Q: The target is the bacterial chemotaxis protein CheW: MTRDHHGYLLFTLQGRRFAVNLLQVAEVDEPPPTWPIPGAAPCYAGAMNFHDTIVAVMDLAAFLGLPSCHDLEKVIVAAPRIASLAFLVERVIRIAPPEQATLGEAPDEPCASALLHLPEGECVLLDVAAIAQRAAETINL

The starting design is an 82-residue minibinder: MSEREKRVKELEKEVEETFKELVKLYKKKKRSKEDEKELERLGKKFLRLEFEWQGLATEEERAKAAKYGKKPRILKEYEKLQ

The two are predicted to dock like this:
Amino acid sequence: MTRDHHGYLLFTLQGRRFAVNLLQVAEVDEPPPTWPIPGAAPCYAGAMNFHDTIVAVMDLAAFLGLPSCHDLEKVIVAAPRIASLAFLVERVIRIAPPEQATLGEAPDEPCASALLHLPEGECVLLDVAAIAQRAAETINL
Amino acid sequence: MSEREKRVKELEKEVEETFKELVKLYKKKKRSKEDEKELERLGKKFLRLEFEWQGLATEEERAKAAKYGKKPRILKEYEKLQ
Repeated sequence: MTRDHHGYLLFTLQGRRFAVNLLQVAEVDEPPPTWPIPGAAPCYAGAMNFHDTIVAVMDLAAFLGLPSCHDLEKVIVAAPRIASLAFLVERVIRIAPPEQATLGEAPDEPCASALLHLPEGECVLLDVAAIAQRAAETINL
Repeated sequence: MSEREKRVKELEKEVEETFKELVKLYKKKKRSKEDEKELERLGKKFLRLEFEWQGLATEEERAKAAKYGKKPRILKEYEKLQ
């Protein structure tokens, strides 16, 4: 059985189109209240409960080296098997089914695994596991 | 239990305890200078422990700790966007 039936979650950062594999996502919601993490790097907006774990909430644009977005309307919670992280993003656009997408060569962007070709144009596919690995490597402690 | 498995379980407990201490201290009506230093210590400790746990635990251990088994909630909200 293949694992490519779930598709891609499309969203924006600074008006640019990005995606993550839906298999790497647990939840999309409006940002909940968070507890501050004093002393953490500026990209960490706080911490929140997710089921029986506590996840760090990250301003994803800031983490990727983009200008911070002023209107962070959604949070994308990573699948717990991958990481205890959640990502604040501007907008979530839609879920693209896998048959609508073809994969191109990854652009020179942090954590990018491919360029995703869709009917409405291209977007950068990010790998949630790569984001988690980079976060662990760059933790400011 | 292996040394790795023991450390994974220890880290899970330490993360939870550190977060509870952080919240408790953050909720204090009046915080001293020493309390503010402790908040920063706990915040940094929380992130360090969380990422240490994340790197040491297997995918199965991370999923089990979360007790997460339901479908993504996002599907309800965005089903019409397809």

A: All structures and effects on binding described here are a model's predictions, not laboratory measurements.

Q: What happens when the binder takes two substitutions, leucine 22 to methionine and alanine 66 to serine?

A: The design ranks higher and becomes the template, the best design so far, on which the next is built and judged. In helix 1, Leu22 rests against the target's Pro38, whereas Met22 only grazes that loop. In helix 3, Ser66 keeps alanine's contact with the target's Pro80. The binder's Tyr26 now reaches Pro38, and its Gln54 moves a hydrogen bond from the target's Ser84 backbone to that of Ala132. Neither substitution can be credited alone.

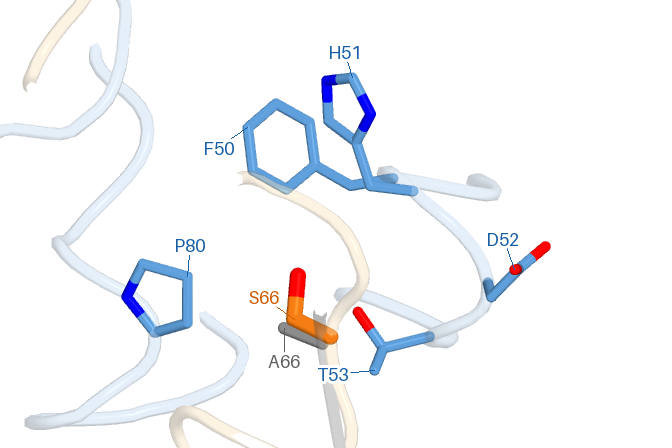
Alanine 66 to serine, with the old side chain gray, the new one orange, and target residues Phe50, His51, Asp52, Thr53 and Pro80 blue. The close-ups each come from a single predicted structure, whose polar contacts are dashed; the description keeps to bonds found in a majority of the models.

Q: What about glutamate 59 to isoleucine with leucine 75 to alanine?

A: That pair is predicted to diminish binding. In helix 3, Ile59 still touches the target's Arg81 but cannot form glutamate's salt bridge. In the following loop, Ala75 loses leucine's contact with the target's Leu22. Either loss could be responsible.

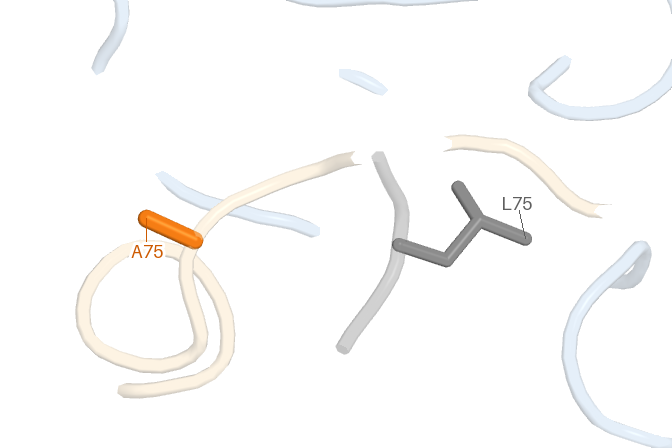
Leucine 75 to alanine, with the old binder overlaid on the new pose and no target residue near enough to draw.

Q: How does tyrosine 68 to serine fare?

A: It ranks lower. From the binder's loop, Tyr68 lies against the target's Ala26, Phe50, His51 and Pro80 and hydrogen-bonds to the Ala26 backbone. Of these, Ser68 reaches only His51. It makes a hydrogen bond there, but that apparently cannot replace the broad surface of a ring.

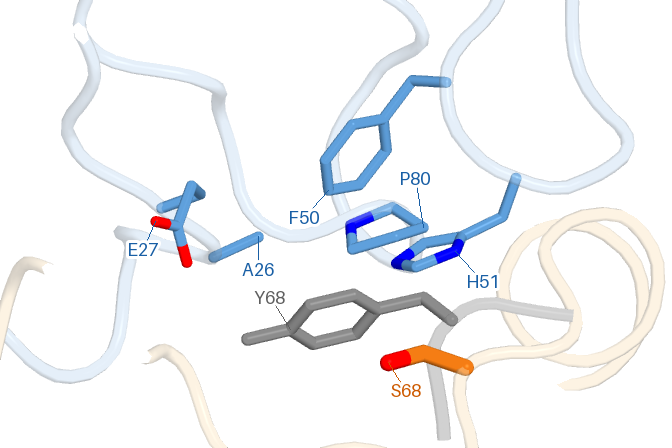
Tyrosine 68 to serine, beside target residues Ala26, Glu27, Phe50, His51 and Pro80.

Q: And tyrosine 68 to glutamate?

A: This design is far less likely to bind, by the model. Glu68 holds none of tyrosine's contacts, and the binder shifts, so that its Val23 and Tyr26 leave the target's Trp35. A charged, flexible side chain probably suits this largely nonpolar site poorly.

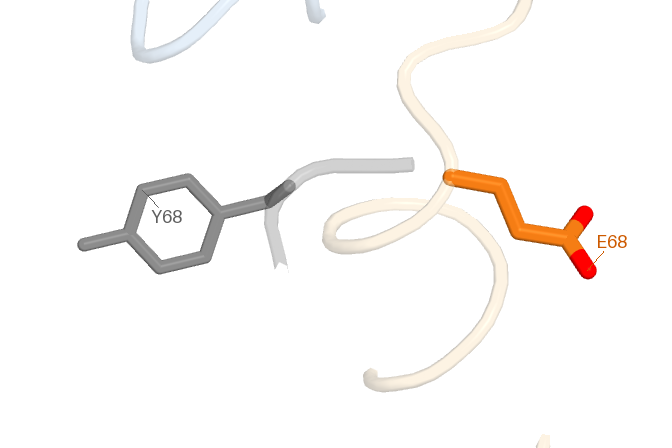
Tyrosine 68 to glutamate, with the old binder overlaid on the new pose and no target residue near enough to draw.

Q: What does glutamate 50 to leucine do?

A: It is predicted to boost binding, and it joins the template. In helix 2, Glu50 only brushes the target's Ile54, Val55, Ala56 and Ser84, while Leu50 settles against Ser84. The binder's Gln54 also returns its hydrogen bond to the Ser84 backbone. The benefit may come from removing a negative charge that has no partner beside a mostly hydrophobic strand.

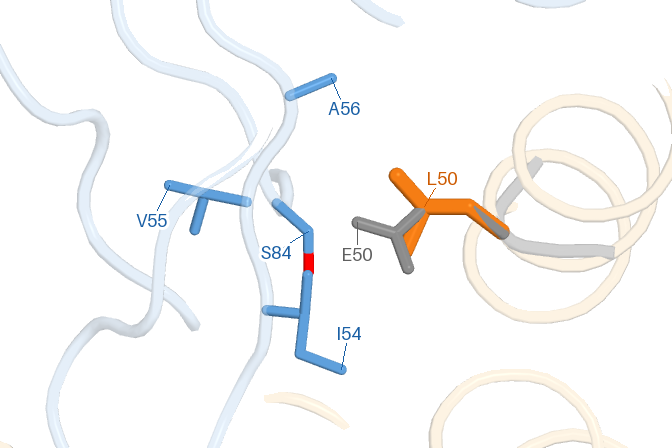
Glutamate 50 to leucine, with target residues Ile54, Val55, Ala56 and Ser84.

Q: How about glycine 43 to tyrosine?

A: The design ranks worse. Gly43, in helix 2, scarcely meets the target's Ile37 and Pro38. Tyr43 reaches its Ile37, Ala40, Tyr44 and Gly46, hydrogen-bonding to the Gly46 backbone. However, the binder's Tyr26 loses its hydrogen bond to the target's Pro36, and its Lys27 leaves the target's Trp35. The added bulk seems to win local contacts at the expense of helix 1.

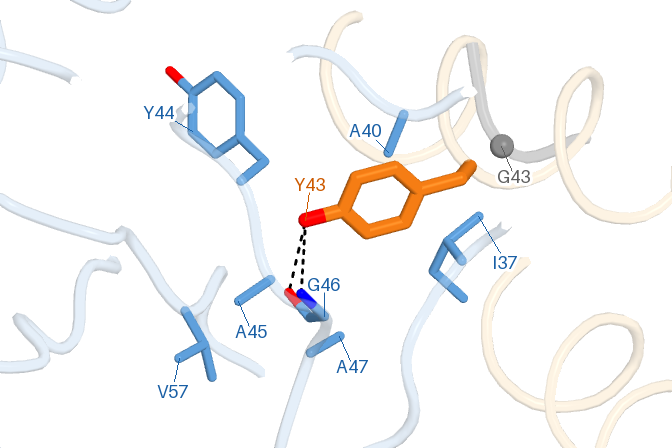
Glycine 43 to tyrosine, among target residues including Ile37, Ala40, Tyr44 and Gly46.

Q: What follows from lysine 67 to leucine?

A: By the model, the design is less likely to bind. This loop position keeps its backbone hydrogen bond with the target's His51 and still touches Asp52, but the salt bridge to Asp52 goes. The binder's Leu50 and Tyr68 also lose the target's Ser84 and Pro80, respectively, so the missing charge need not be the cause.

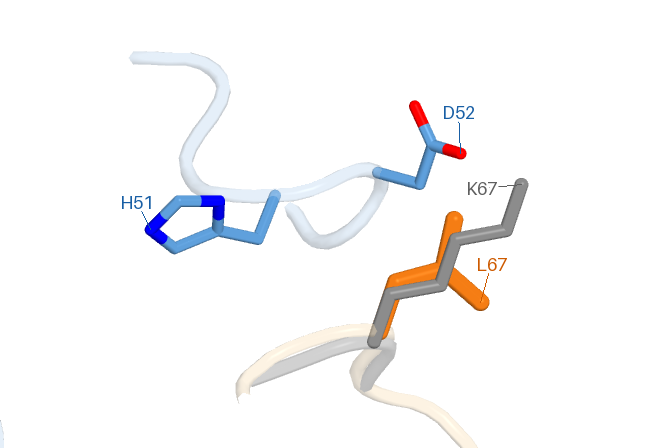
Lysine 67 to leucine, next to target residues His51 and Asp52.

Q: What about phenylalanine 19 to leucine together with glutamate 77 to leucine?

A: The pair ranks far lower. In helix 1, Phe19 contacts the target's Trp35, Ala47 and Ile54, and Leu19 no longer reaches Ala47. The binder's Tyr26 and Lys27 also come off Trp35. In helix 4, Leu77 meets the target's Leu22, Val25 and Glu27, where glutamate has no lasting contact, but this does not rescue the design.

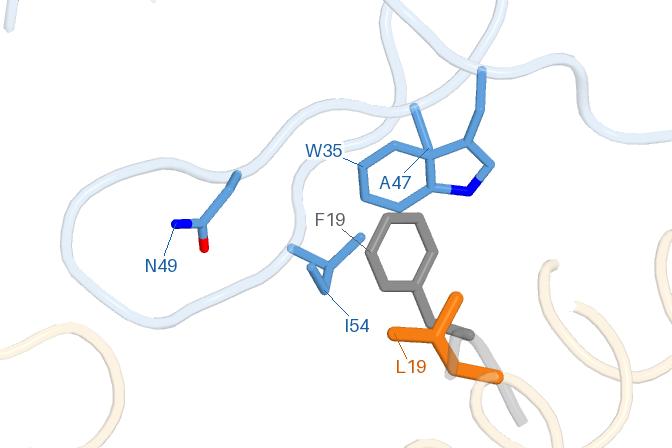
Phenylalanine 19 to leucine in the double substitution, with target residues Trp35, Ala47, Asn49 and Ile54.

Q: And phenylalanine 19 to leucine alone?

A: It is predicted to diminish binding. Leu19 retains only the target's Ile54, and the binder moves, taking its Val23 and Tyr26 away from the target's Trp35. This substitution is thus unfavorable by itself, which suggests that the aromatic ring helps seat helix 1.

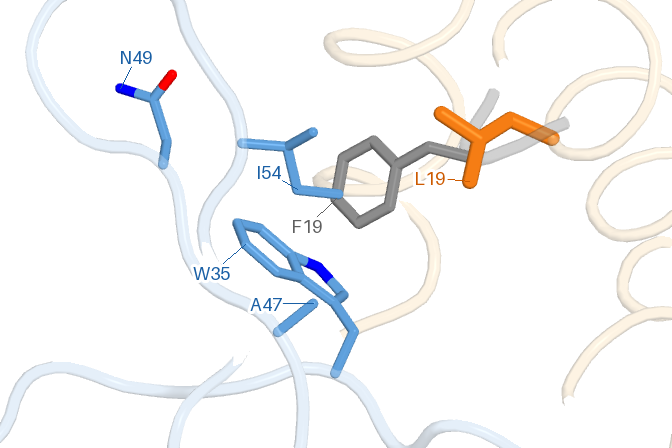
Phenylalanine 19 to leucine alone, with target residues Trp35, Ala47, Asn49 and Ile54.

Q: How does a design with phenylalanine 46 to tyrosine and serine 66 to phenylalanine compare?

A: It ranks worse than the template. Tyr46 keeps the helix 2 contacts with the target's Ile37, Ala47 and Ile54. Phe66 gives up serine's hydrogen bond to the target's His51 backbone and spreads over Phe50, Thr53, Val55, Pro80 and Ser84. The binder's Leu50 and Gln54 both lose their hold on Ser84, so the new ring may crowd them out, though neither substitution is tested alone.

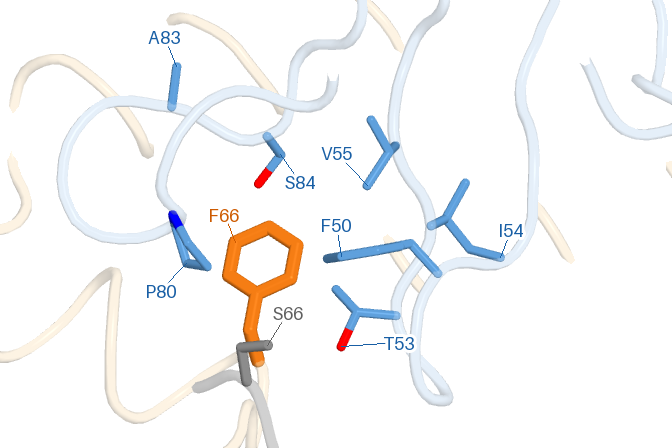
Serine 66 to phenylalanine, among target residues including Phe50, Thr53, Val55, Pro80 and Ser84.

Q: What about valine 23 to isoleucine with lysine 67 to arginine?

A: The ranking is about the same, and the template stays. Ile23, in helix 1, leans on the target's Trp35 as valine does. Arg67 preserves the salt bridge with the target's Asp52, though not the backbone hydrogen bond with His51. Both substitutions conserve side-chain chemistry, which fits the outcome.

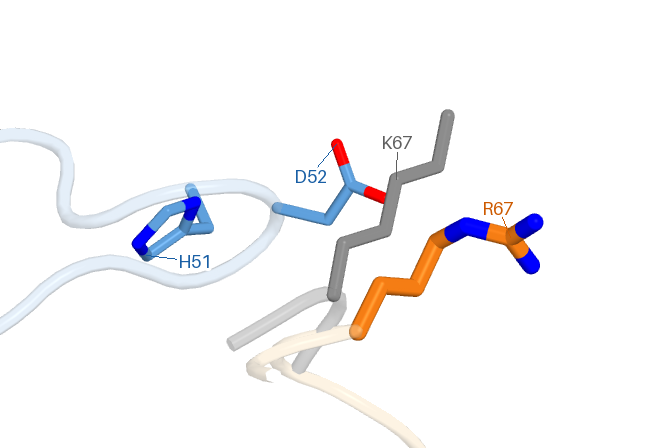
Lysine 67 to arginine, beside target residues His51 and Asp52.

Q: And lysine 67 to glycine?

A: This design is more likely to bind, by the model, and becomes the template. Gly67 only skims the target's His51 and Asp52, so the salt bridge is dispensable. Meanwhile the binder's Ser66 gains contact with the target's Thr53, and its Tyr78 hydrogen-bonds to the target's Lys74. Since leucine also removes the charge yet ranks lower, glycine's backbone freedom may be what helps, letting neighboring residues settle.

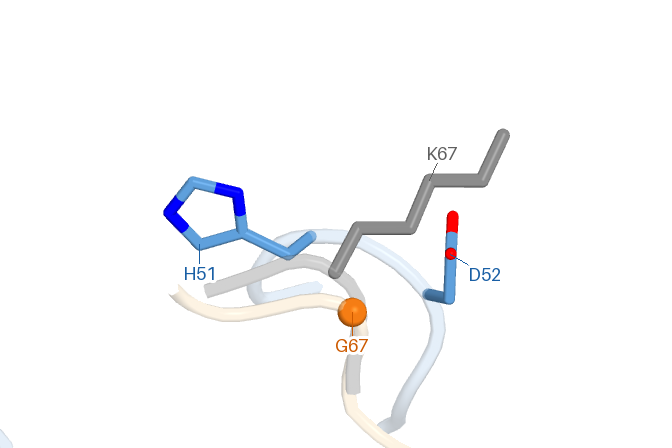
Lysine 67 to glycine, with target residues His51 and Asp52.

Q: What does leucine 50 to arginine do?

A: Predicted binding hardly changes, so leucine stays. Arg50 keeps the contact with the target's Ser84 and adds hydrogen bonds to its Thr53 and Ile54 backbone, while the binder's Ser66 loses Thr53. With leucine and arginine both accepted, avoiding a negative charge here may matter more than being hydrophobic.

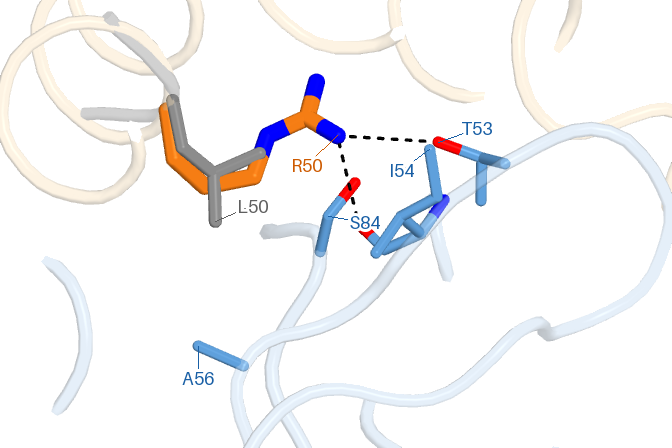
Leucine 50 to arginine, near target residues Thr53, Ile54, Ala56 and Ser84.

Q: How do phenylalanine 19 to tryptophan and leucine 39 to isoleucine fare together?

A: They rank lower. Trp19 still meets the target's Trp35, Ala47 and Ile54, and Ile39, in helix 2, still meets its Pro38. Farther off, the binder's Arg73 loses a backbone hydrogen bond with the target's Ala26. The local contacts do not explain the drop, and either substitution could cause it.

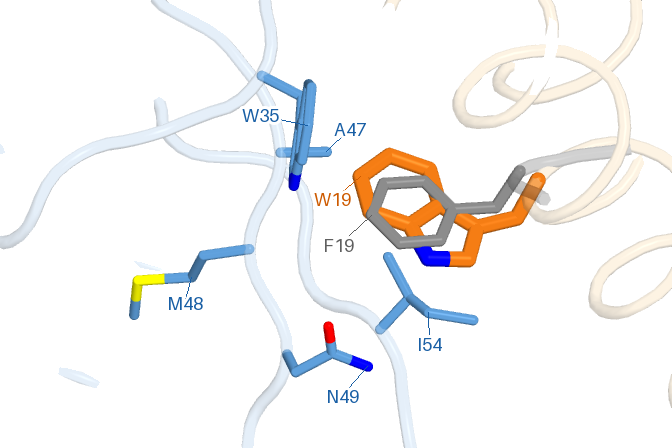
Phenylalanine 19 to tryptophan, with target residues Trp35, Ala47, Met48, Asn49 and Ile54.

Q: What about phenylalanine 19 to tyrosine with arginine 62 to lysine?

A: This design ranks about level with the template and is not carried forward. Tyr19 keeps phenylalanine's contacts and adds the target's Met48 and Asn49, hydrogen-bonding to the latter. In helix 3, Lys62 retains arginine's hydrogen bond to the target's Arg81 backbone and adds one to that of Ile82. The new bonds may merely repay the cost of taking polar groups out of water.

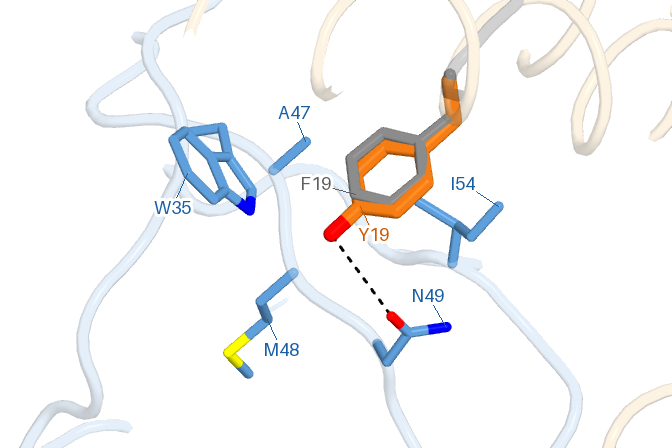
Phenylalanine 19 to tyrosine, beside target residues Trp35, Ala47, Met48, Asn49 and Ile54.

Q: How does tyrosine 68 to phenylalanine compare?

A: By the model it is about as likely to bind, and tyrosine stays. Phe68 cannot hydrogen-bond to the target's Ala26 backbone, but it still covers Ala26, Phe50, His51 and Pro80. Set beside serine and glutamate, this points to the ring, more than the hydroxyl, as the useful part.

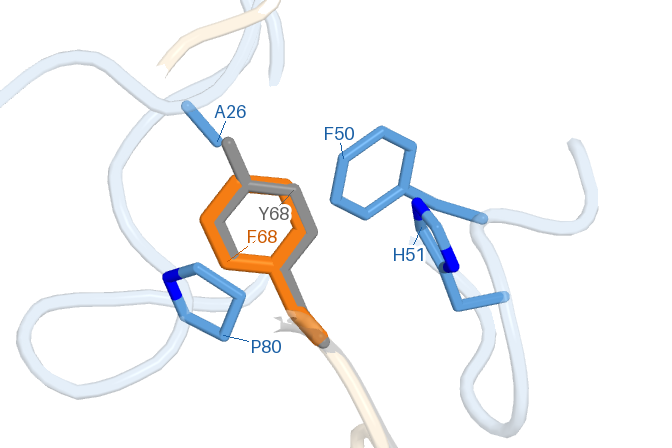
Tyrosine 68 to phenylalanine, with target residues Ala26, Phe50, His51 and Pro80.

Q: What happens with tyrosine 78 to arginine?

A: The design ranks about the same, leaving the template unchanged. In helix 4, Tyr78 touches the target's Lys74 and Val92 and hydrogen-bonds to Lys74. Arg78 instead lies against the target's His6 and bonds to its backbone. This end of the binder seems able to trade partners at little cost.

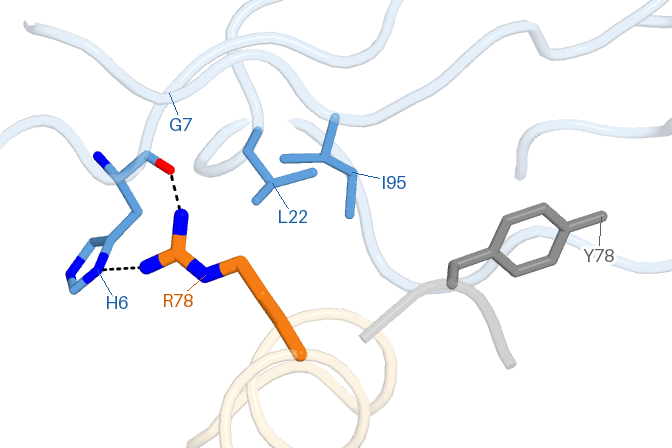
Tyrosine 78 to arginine, with the old binder overlaid on the new pose, near target residues His6, Gly7, Leu22 and Ile95.

Q: And leucine 39 to methionine?

A: It is predicted to leave binding much as it is, so it is not kept. Both side chains rest on the target's Pro38. The binder's Met22 gains the target's Ile37, while its Tyr26 loses Pro38 and the hydrogen bond to Pro36, changes that may offset each other.

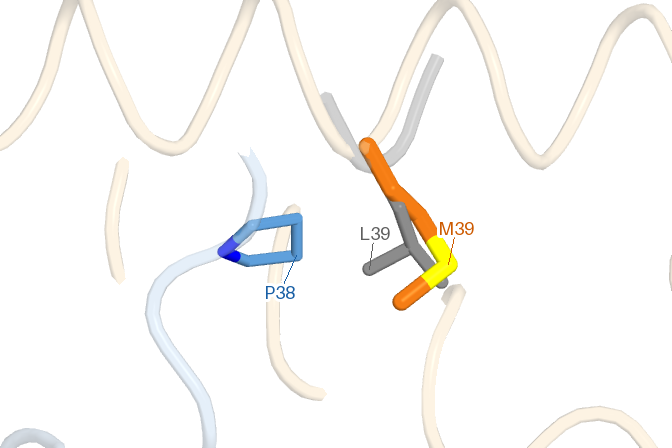
Leucine 39 to methionine, next to the target's Pro38.

Q: What does lysine 44 to serine do?

A: The ranking barely moves, and lysine stays. Lys44, in helix 2, lies against the target's Gly39, whereas the shorter Ser44 only grazes Pro38 and Gly39. The binder's Glu40 also loses Gly39, which suggests that these contacts contribute little.

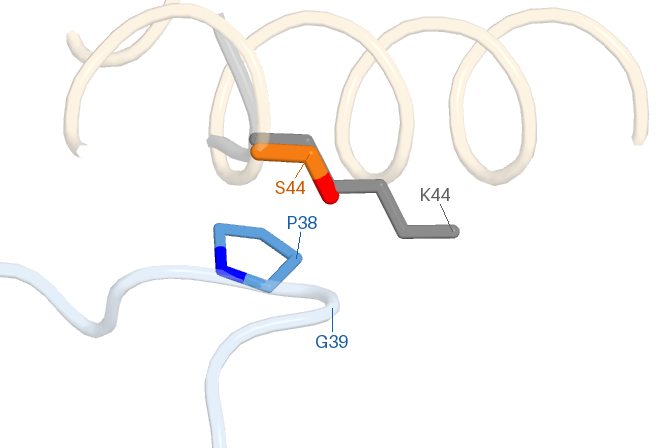
Lysine 44 to serine, beside target residues Pro38 and Gly39.

Q: Which design is best overall?

A: It is the one carrying leucine 22 to methionine, glutamate 50 to leucine, alanine 66 to serine and lysine 67 to glycine, and it ranks far higher than the starting design. Its interface is predicted with confidence, and its sequence is: MSEREKRVKELEKEVEETFKEMVKLYKKKKRSKEDEKELERLGKKFLRLLFEWQGLATEEERAKASGYGKKPRILKEYEKLQ

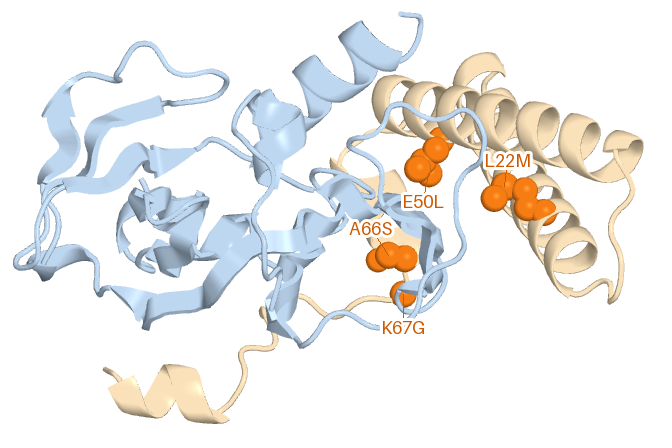
The whole final complex, with the target pale blue, the binder pale orange and the side chains that differ from the start as orange spheres.

Q: What does this target want from a binder?

A: The predictions favor aromatic rings at two binder positions. Position 19 faces the target's Trp35, Ala47 and Ile54, and position 68 faces its Ala26, Phe50, His51 and Pro80. Phenylalanine or tyrosine appears to suit each. The binder's Val23, Tyr26 and Lys27 also gather on Trp35, and several lower-ranking designs disturb that cluster. On helix 2, Phe46, Leu47 and Phe51 cover a hydrophobic target surface including Ile37, Tyr44 and Ile139, although no design tests them singly.

Around this core, the model prefers leucine or arginine to glutamate at binder position 50, and glycine at 67. Methionine 22 and serine 66 are favored as a pair, while positions 39, 44 and 78 tolerate some change. The predictions argue against leucine at 19 or 67, serine or glutamate at 68, and a bulky ring at 43 or possibly 66. They also disfavor giving up Glu59 and Leu75 together. Overall they favor keeping the existing packing seated over adding contacts that displace it.